This case follows a nanobody, a single-domain antibody, against CutA, the periplasmic divalent cation tolerance protein, from Sphingomonadales. Residues are numbered sequentially along each chain as shown.

Target, CutA: MGRTCAGTARVSDNGAALIWCPFPDVESAKAAAQVLLEERLVACANIAPAMTSVFRYKDKVQSATEAGALFKTTGALLDAAIERLAALHPYDTPAISGWHADSAPQTTVGWLHDETVGGD
Starting binder: EVQLVESGGGLVQPGGSLRLSCAASGVTFPTLLMGWFRQAPGKGREFVATHLSGKYLERTNYADSVKGRFTISRDNAGNSVYLQMNSLRAEDTAVYYCLFLLVDRSNNDRLYHYWGQGTQVTVSS

Predicted structure:
Amino acid sequence: MGRTCAGTARVSDNGAALIWCPFPDVESAKAAAQVLLEERLVACANIAPAMTSVFRYKDKVQSATEAGALFKTTGALLDAAIERLAALHPYDTPAISGWHADSAPQTTVGWLHDETVGGD
Amino acid sequence: EVQLVESGGGLVQPGGSLRLSCAASGVTFPTLLMGWFRQAPGKGREFVATHLSGKYLERTNYADSVKGRFTISRDNAGNSVYLQMNSLRAEDTAVYYCLFLLVDRSNNDRLYHYWGQGTQVTVSS
């Protein structure tokens, strides 16, 4: 990869991670967020209360109104949070996607660590 | 009660190697995640490596700063985790902590976390 090896990791470059997942409604998203926050697997959840989801199902394009949740955590806890979310989610096969942020301010990464298991 | 004990730290010259071990005792729930974090003087604790063995995912992750030099591994019983550290640099000087996440499958997969006490790694010529 073309990135230089000169930098010791900037905390922002290696520390933040995000998870996006649709939910049937705001209340189910809040319920999952409550558990993840209590277990300190995520630092917060941003919930969009109404979104139009468009998808293929049984060879047809369909739509539905859903809530979307963006969870914020650390790179170290990303997969553990996804694992827990899959167990909590009301859908049988929830569309959970997670990724590492390429960069974030050091104060953001510090806050994510402070509010989750990794910062103990 | 669950206790984690790290060992294997010490003083090593740049370019050298160390192998850290973390042994868990009192474990009564399956282990979901084992990991290594480190804390240098005056800095926050930072992620080094994790291995997750979950119902839905199995994944090993490394911090960019250690990829290719460090390798996390575990024993078959899942009560010990190791960190092989090669090509050590002064920047790797820190107290290294192990982390376990245990899952109580009889209680809606509730997670509990435990930290070890830390082991010092010093890389100096």

Every structure and outcome here is computed. No affinity has been measured, so each verdict on binding is a prediction.

The site is mostly helical. The target's A76, D79, A80, E83, R84, A86 and A87 form a surface where small nonpolar residues sit among charged ones. Beside it lie the loop residues R40 and L41 and, near the C-terminus, V117, G118 and D120.

The starting binder covers the helical surface mainly with CDR2. L52 packs on D79 and A80, L57 on D79 and I82, and Y56 on E83, A86 and A87. R59 forms a salt bridge with D79, and the backbones of K55, Y56 and L57 hydrogen-bond to E83. In CDR3, L99 and H113 pack on V117, while L111 packs on L41 and R84. L32 in CDR1 rests on E83.

## Candidate 1: L57Y with H113Y

L57, in CDR2, packs on the target's D79 and I82, and its backbone hydrogen-bonds to E83. H113, in CDR3, packs on V117 and hydrogen-bonds to D120. Both become tyrosine.

Here is what L57Y and H113Y together are predicted to do to this binder: they leave affinity about unchanged, and the starting design stays the best so far. The modelled pose shifts. Y57 makes only marginal contact with D79, and Y113 keeps V117 but loses D120. Elsewhere, the binder's R105 gains a salt bridge with E83. Such gains may offset the losses.

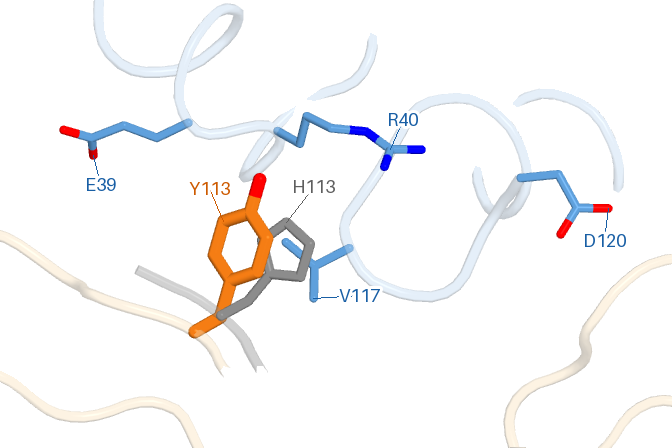
H113Y near the target's E39, R40, V117 and D120, with the old side chain gray, the new one orange and the target's residues blue. Only one of the repeated predictions is pictured each time, with dashes for its possible hydrogen bonds; only those that persist from model to model count as bonds in the text.

## Candidate 2: T50L with L52I

Both positions are in CDR2. T50 only grazes the target's A76, while L52 packs on D79 and A80.

In this model, T50L and L52I together appear to leave the binder better at binding the target, and the pair is carried forward. L50 now packs on A76, and I52 holds D79 and A80 while adding E83. The side chain of H113 also gains a hydrogen bond to the backbone of E39. A likely reason is that leucine offers A76 a larger nonpolar surface than threonine does, though the two mutations were not separated.

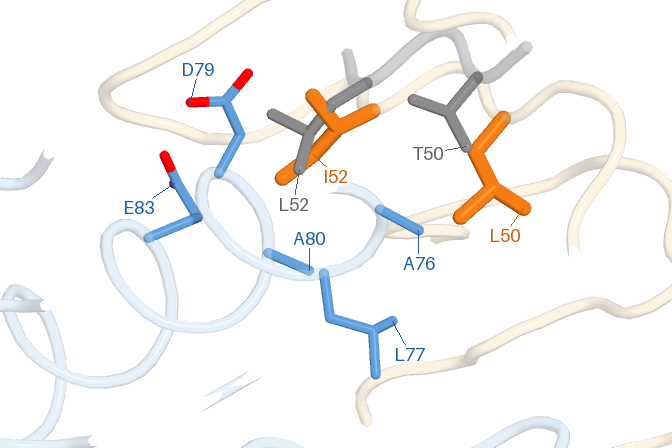
T50L and L52I beside the target's A76, L77, D79, A80 and E83.

## Candidate 3: G54L

G54 is a CDR2 glycine that lies close to the target's E83 but has no side chain to pack there. The mutation gives it a leucine.

G54L was evaluated for its predicted effect on binding, and the call is strongly unfavorable. The best design so far keeps its glycine. The model finds no placement of the variant it can trust, so there are no new contacts to read. One inference is that this tight spot has little room for a side chain.

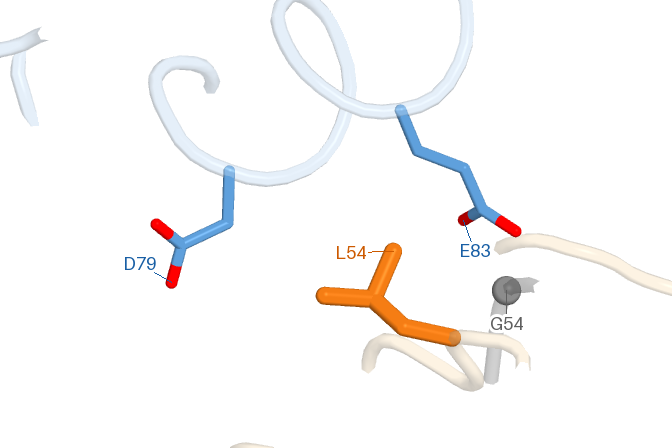
G54L near the target's D79 and E83.

## Candidate 4: G54F

The same glycine, still at the edge of E83, is now replaced by phenylalanine, which is larger and aromatic.

We would call G54F a clear loser for predicted binding, with a large drop, and it is set aside. Again the complex has no dependable modelled pose. Aromaticity does not rescue the position, which fits the idea that bulk itself is the difficulty.

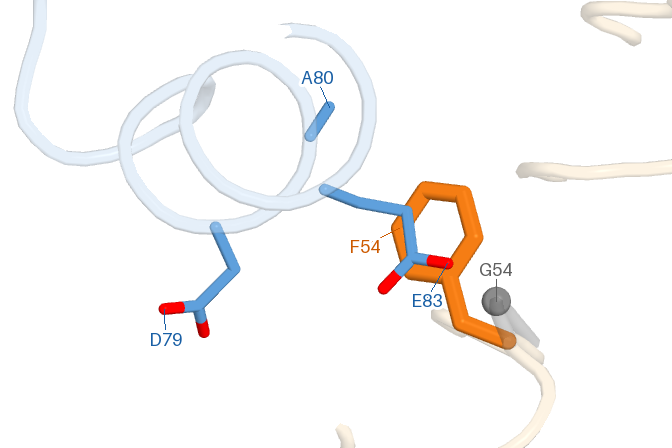
G54F, laid onto the earlier design's pose, near the target's D79, A80 and E83.

## Candidate 5: R59K with L111F

R59, in CDR2, packs on the target's D79 and forms a salt bridge with it. L111, in CDR3, packs on E39 and L41, and its backbone hydrogen-bonds to E39. The mutations keep the positive charge at 59 and put an aromatic ring at 111.

R59K and L111F, compared with the best design so far, produce looser predicted binding, and neither is kept. K59 retains both the packing and the salt bridge. F111 packs on L41 and R84 but gives up E39, and H113 loses its hydrogen bond to the E39 backbone. The contacts therefore point toward L111F, perhaps because the bulkier ring disturbs this part of CDR3, but the pair was not split.

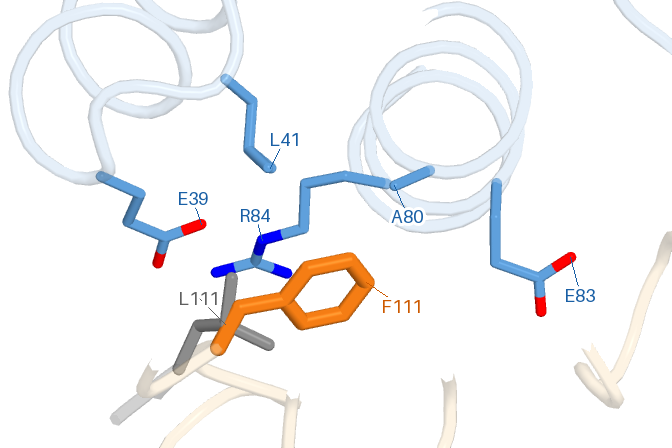
L111F near the target's E39, L41, A80, E83 and R84.

## Candidate 6: G54L with Y56T

G54L returns, joined by a change at Y56. This CDR2 tyrosine packs on the target's E83 and A86, and its backbone hydrogen-bonds to E83. Threonine is much smaller and has no ring.

In silico, G54L with Y56T should lower affinity for the target by a wide margin, and the best design so far stands. No reliable pose emerges. Since G54L alone brought a similarly large loss, this result says little about Y56T.

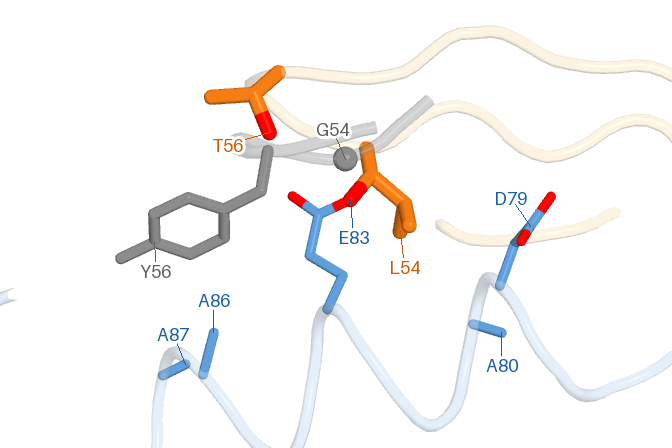
G54L and Y56T near the target's D79, A80, E83, A86 and A87.

## Candidate 7: L50I with R59H

L50 packs on the target's A76, and R59 packs on D79 and forms a salt bridge with it. Here L50 becomes isoleucine, a branched side chain of the same size, and R59 becomes histidine.

Here is what L50I and R59H together do to this binder in the model: they lower its predicted affinity, and neither goes forward. I50 now only skims A76, and H59 has slight contact with D79 and no salt bridge. Histidine is usually less positively charged than arginine, so a weaker partner for D79 is a plausible cause. The lost packing at 50 may matter too.

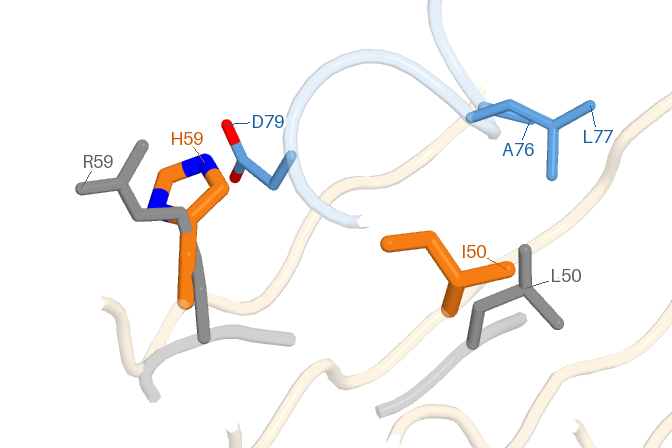
L50I and R59H near the target's A76, L77 and D79.

## Candidate 8: L99V with L111H

Both residues are in CDR3. L99 packs on the target's V117. L111 packs on E39 and L41 and hydrogen-bonds to E39 through its backbone. Valine shortens the first side chain, and histidine makes the second polar.

In this model, L99V and L111H together appear to leave the binder far worse at binding the target, so both are dropped. The complex can't be placed with confidence. A polar ring may suit the nonpolar L41 poorly, but nothing here separates the two changes.

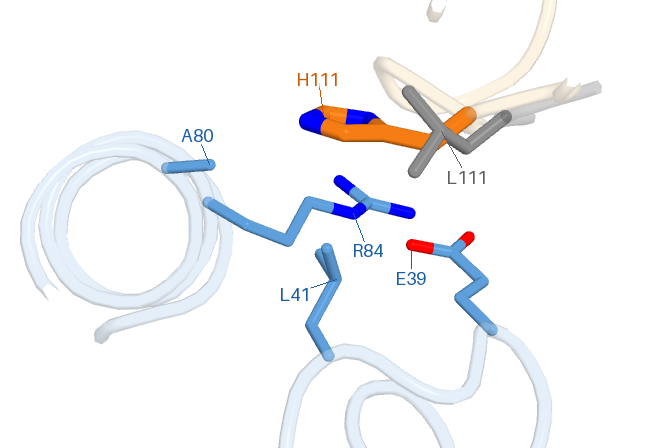
L111H, from the pair with L99V, near the target's E39, L41, A80 and R84.

## Candidate 9: L99R

L99 is changed alone this time. Its leucine packs on the target's V117, and arginine would bring a long, positively charged side chain to the same place.

L99R was evaluated for its effect on predicted binding, and the call is unfavorable by a large margin. L99 stays. No trustworthy pose is available, but a charged group is likely a poor substitute for leucine against nonpolar V117.

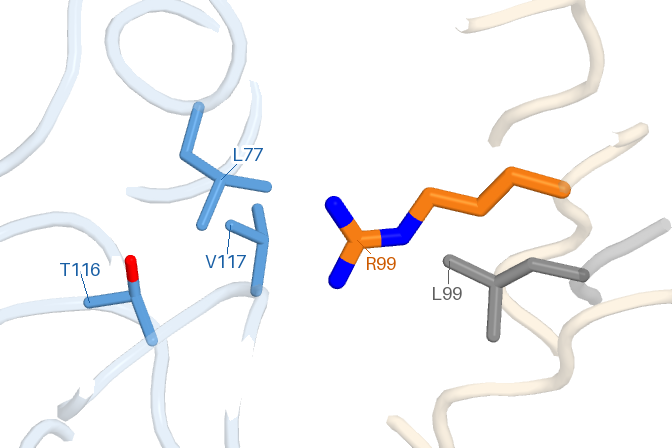
L99R near the target's L77, T116 and V117.

## Candidate 10: L32R with Y56N

L32, in CDR1, packs on the target's E83. Y56, in CDR2, packs on E83 and A86 and hydrogen-bonds to E83 through its backbone. Arginine brings a charge opposite to that of E83, while asparagine replaces the aromatic ring with a small polar group.

We would call L32R with Y56N a loser for predicted binding, and a heavy one; the best design so far is unchanged. With no dependable pose, the contacts can't say which mutation does the harm. Losing the broad tyrosine surface over A86 is one possibility.

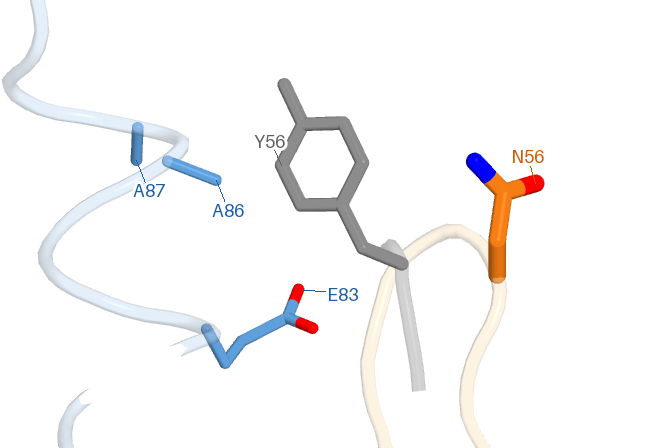
Y56N, from the pair with L32R, laid onto the earlier design's pose near the target's E83, A86 and A87.

## Candidate 11: L32M

L32 still packs on the target's E83 from CDR1. Methionine is also nonpolar, but its side chain is longer and unbranched.

L32M, compared with the best design so far, produces tighter predicted binding and is carried forward. M32 packs on both A80 and E83, and Y56 regains contact with A87. In CDR3, L111 exchanges L41 for R84. The longer, flexible side chain probably lets position 32 reach the neighboring alanine.

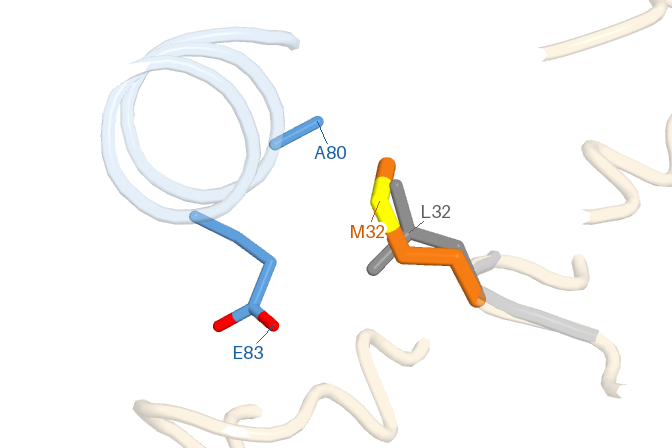
L32M near the target's A80 and E83.

## Candidate 12: K55R with L101F

K55, in CDR2, hydrogen-bonds to the target's E83 through its backbone. L101, in CDR3, lies near L41 with little contact. The mutations exchange one positive side chain for another and add an aromatic ring.

In silico, K55R and L101F together should not noticeably alter affinity for the target, and the best design so far is retained. R55 keeps the backbone hydrogen bond, as expected for a contact that does not depend on the side chain. F101 packs on L41 and V117, but L111 and H113 both lose hydrogen bonds to E39. The gain and the losses may roughly cancel.

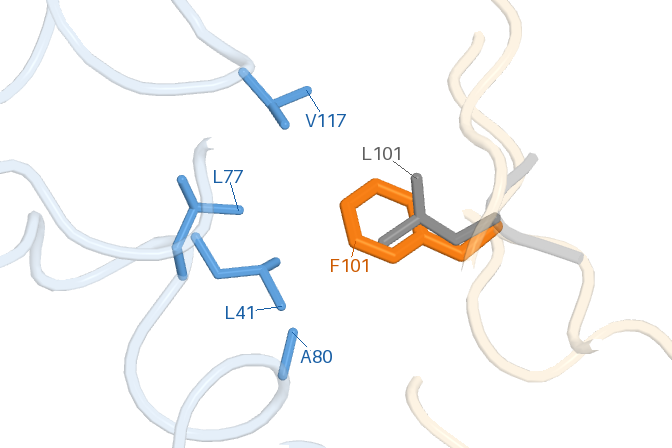
L101F near the target's L41, L77, A80 and V117.

## Candidate 13: L33I with R110W

L33, in CDR1, makes slight contact with the target's A80. R110, in CDR3, sits loosely beside E39 and R84. Isoleucine reshapes the first side chain, and tryptophan replaces a charge with a large aromatic surface.

Here is what L33I and R110W do to this binder: together they raise its predicted affinity, and both are carried forward. I33 now packs on A80, and W110 packs on E38 and E39. Tryptophan's broad surface can cover the nonpolar parts of the glutamate side chains, a plausible source of the gain, although I33 may contribute as well.

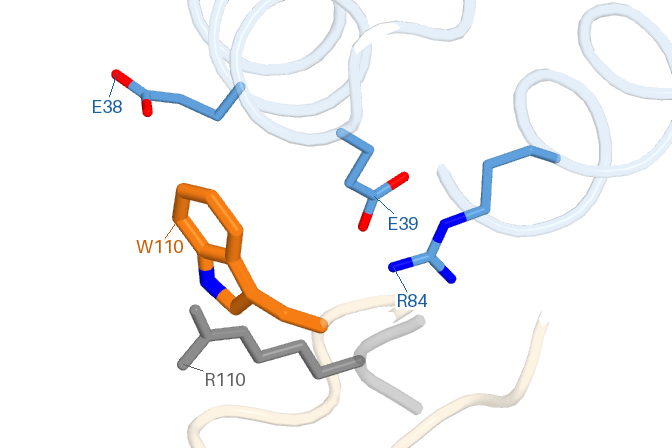
R110W near the target's E38, E39 and R84.

## Candidate 14: W110R with H113Q

W110 packs on the target's E38 and E39. H113 packs on R40 and V117, and its side chain hydrogen-bonds to the E39 backbone. W110R restores the starting residue, and H113Q replaces an aromatic ring with a flexible polar chain.

In this model, W110R with H113Q appears to leave the binder worse at binding the target, so W110 and H113 stay. R110 returns to loose contact with E39 and R84, and Q113 keeps only V117. Lost aromatic surface at both positions is a reasonable explanation, with the shares unresolved.

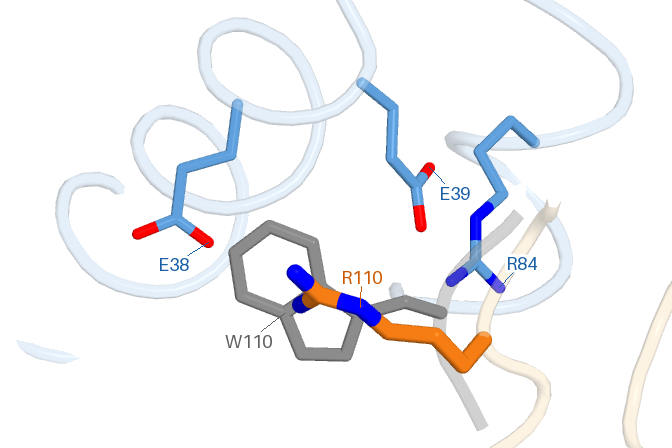
W110R, from the pair with H113Q, near the target's E38, E39 and R84.

## Candidate 15: L57S with W110R

L57 packs on the target's D79, I82 and E83, with a backbone hydrogen bond to E83. W110 packs on E38 and E39. Serine is short and polar, and arginine again takes the place of tryptophan.

L57S with W110R was evaluated for its effect on predicted binding, and the call is unfavorable, by a large margin. Neither is adopted. S57 holds no steady contact with the target, and R110 is loosely placed. Serine probably offers too little nonpolar surface to replace leucine here, but W110R may add to the loss.

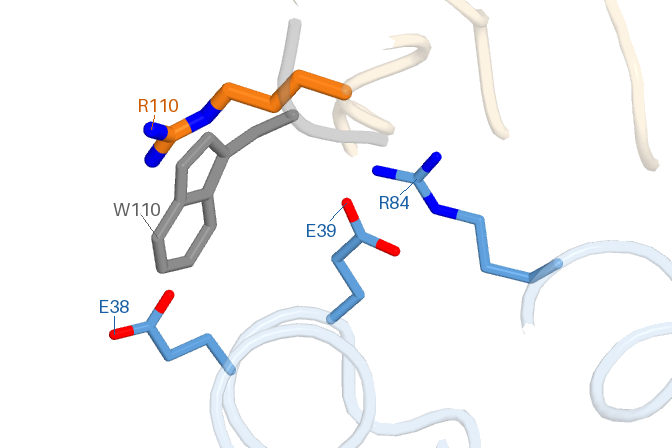
W110R, from the pair with L57S, near the target's E38, E39 and R84.

## Candidate 16: I52S with L111I

I52, in CDR2, packs on the target's D79, A80 and E83. L111, in CDR3, packs on E39 and R84 and hydrogen-bonds to E39 through its backbone. Serine shrinks the first side chain and makes it polar, while isoleucine moves the branch point of the second.

We would call this pair a loser for predicted binding, with a large drop, and the best design so far keeps I52 and L111. The model offers no confident placement. Loss of nonpolar surface at 52 is a likely contributor, but L111I can't be excluded.

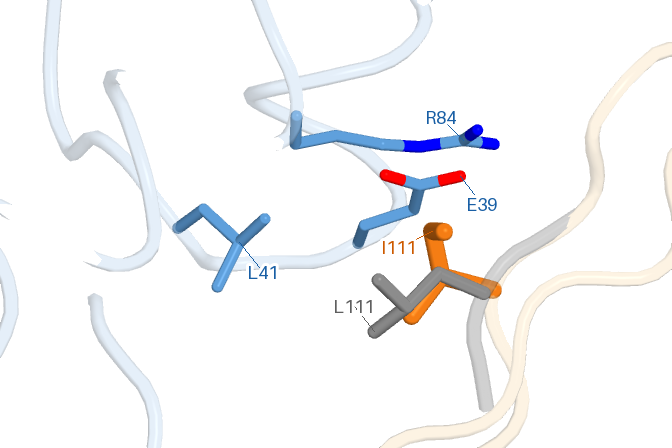
L111I, from the pair with I52S, laid onto the earlier design's pose near the target's E39, L41 and R84.

## Candidate 17: G54R

G54 remains beside the target's E83 with only slight contact. Arginine would add a long side chain whose charge is opposite to that of E83.

G54R, compared with the best design so far, produces much looser predicted binding and is rejected. There is no reliable pose to interpret. Leucine, phenylalanine and arginine differ greatly in chemistry, yet each costs a great deal here, which suggests that any sizable side chain is the problem.

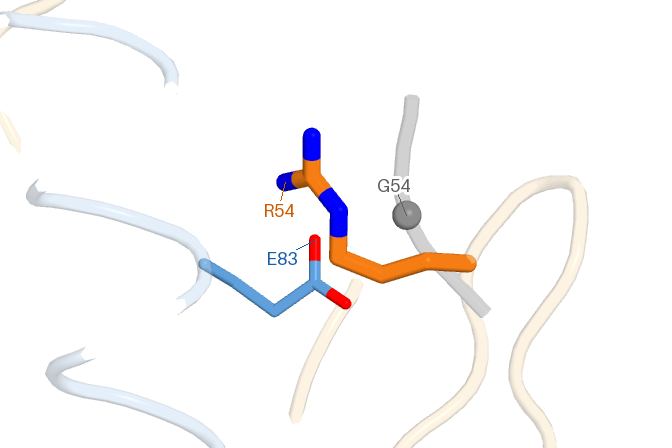
G54R near the target's E83.

## The final design and its lessons

The overall best is the design from candidate 13, which carries L32M, L33I, T50L, L52I and R110W. Its predicted binding is far better than that of the starting binder.

Final binder: EVQLVESGGGLVQPGGSLRLSCAASGVTFPTMIMGWFRQAPGKGREFVALHISGKYLERTNYADSVKGRFTISRDNAGNSVYLQMNSLRAEDTAVYYCLFLLVDRSNNDWLYHYWGQGTQVTVSS

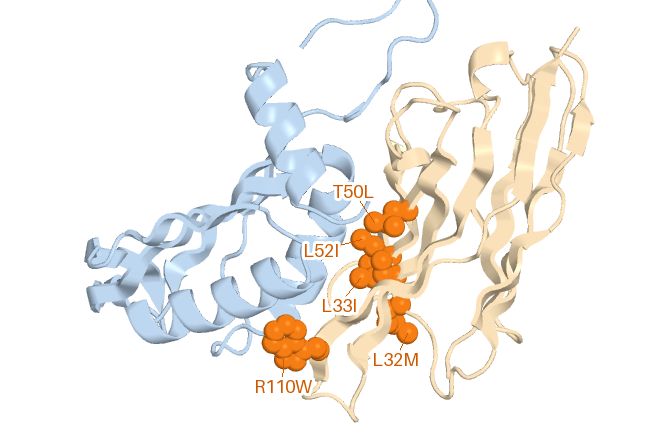
The whole final complex, with the target pale blue, the binder pale orange and the side chains that differ from the start shown as orange spheres.

The predictions favor a binder that lays a nonpolar CDR2 across the helical surface. Position 50 wants leucine to pack on A76, and 52 wants isoleucine over D79, A80 and E83. Position 57 does well with leucine; tyrosine was tolerated alongside another change, while serine came with a large loss. Y56 covers E83, A86 and A87, but its replacements were never tested alone. Position 54 should remain glycine.

In CDR1, methionine at 32 is favored on its own evidence, reaching A80 and E83. Isoleucine at 33 adds contact with A80, but its benefit is not separated from that of W110.

The acidic residues need matched partners. Arginine at 59 pairs with D79; lysine preserved that salt bridge, but only in a pair that lost affinity overall. Near E38 and E39, tryptophan at 110 looks better than arginine, though every test there involved a second change.

For the rest of CDR3, L99 should stay nonpolar against V117, since arginine alone was very costly. L111 is best left as leucine: phenylalanine, histidine and isoleucine all appeared in losing pairs. H113 links E39, R40 and V117, and glutamine looks like a poor substitute, again with some doubt.

In short, the predictions favor fitted nonpolar side chains over the alanines and V117, a positive charge at D79 and a bare glycine beside E83. They warn against bulk at 54, charge at 99 and small polar residues where CDR2 packs.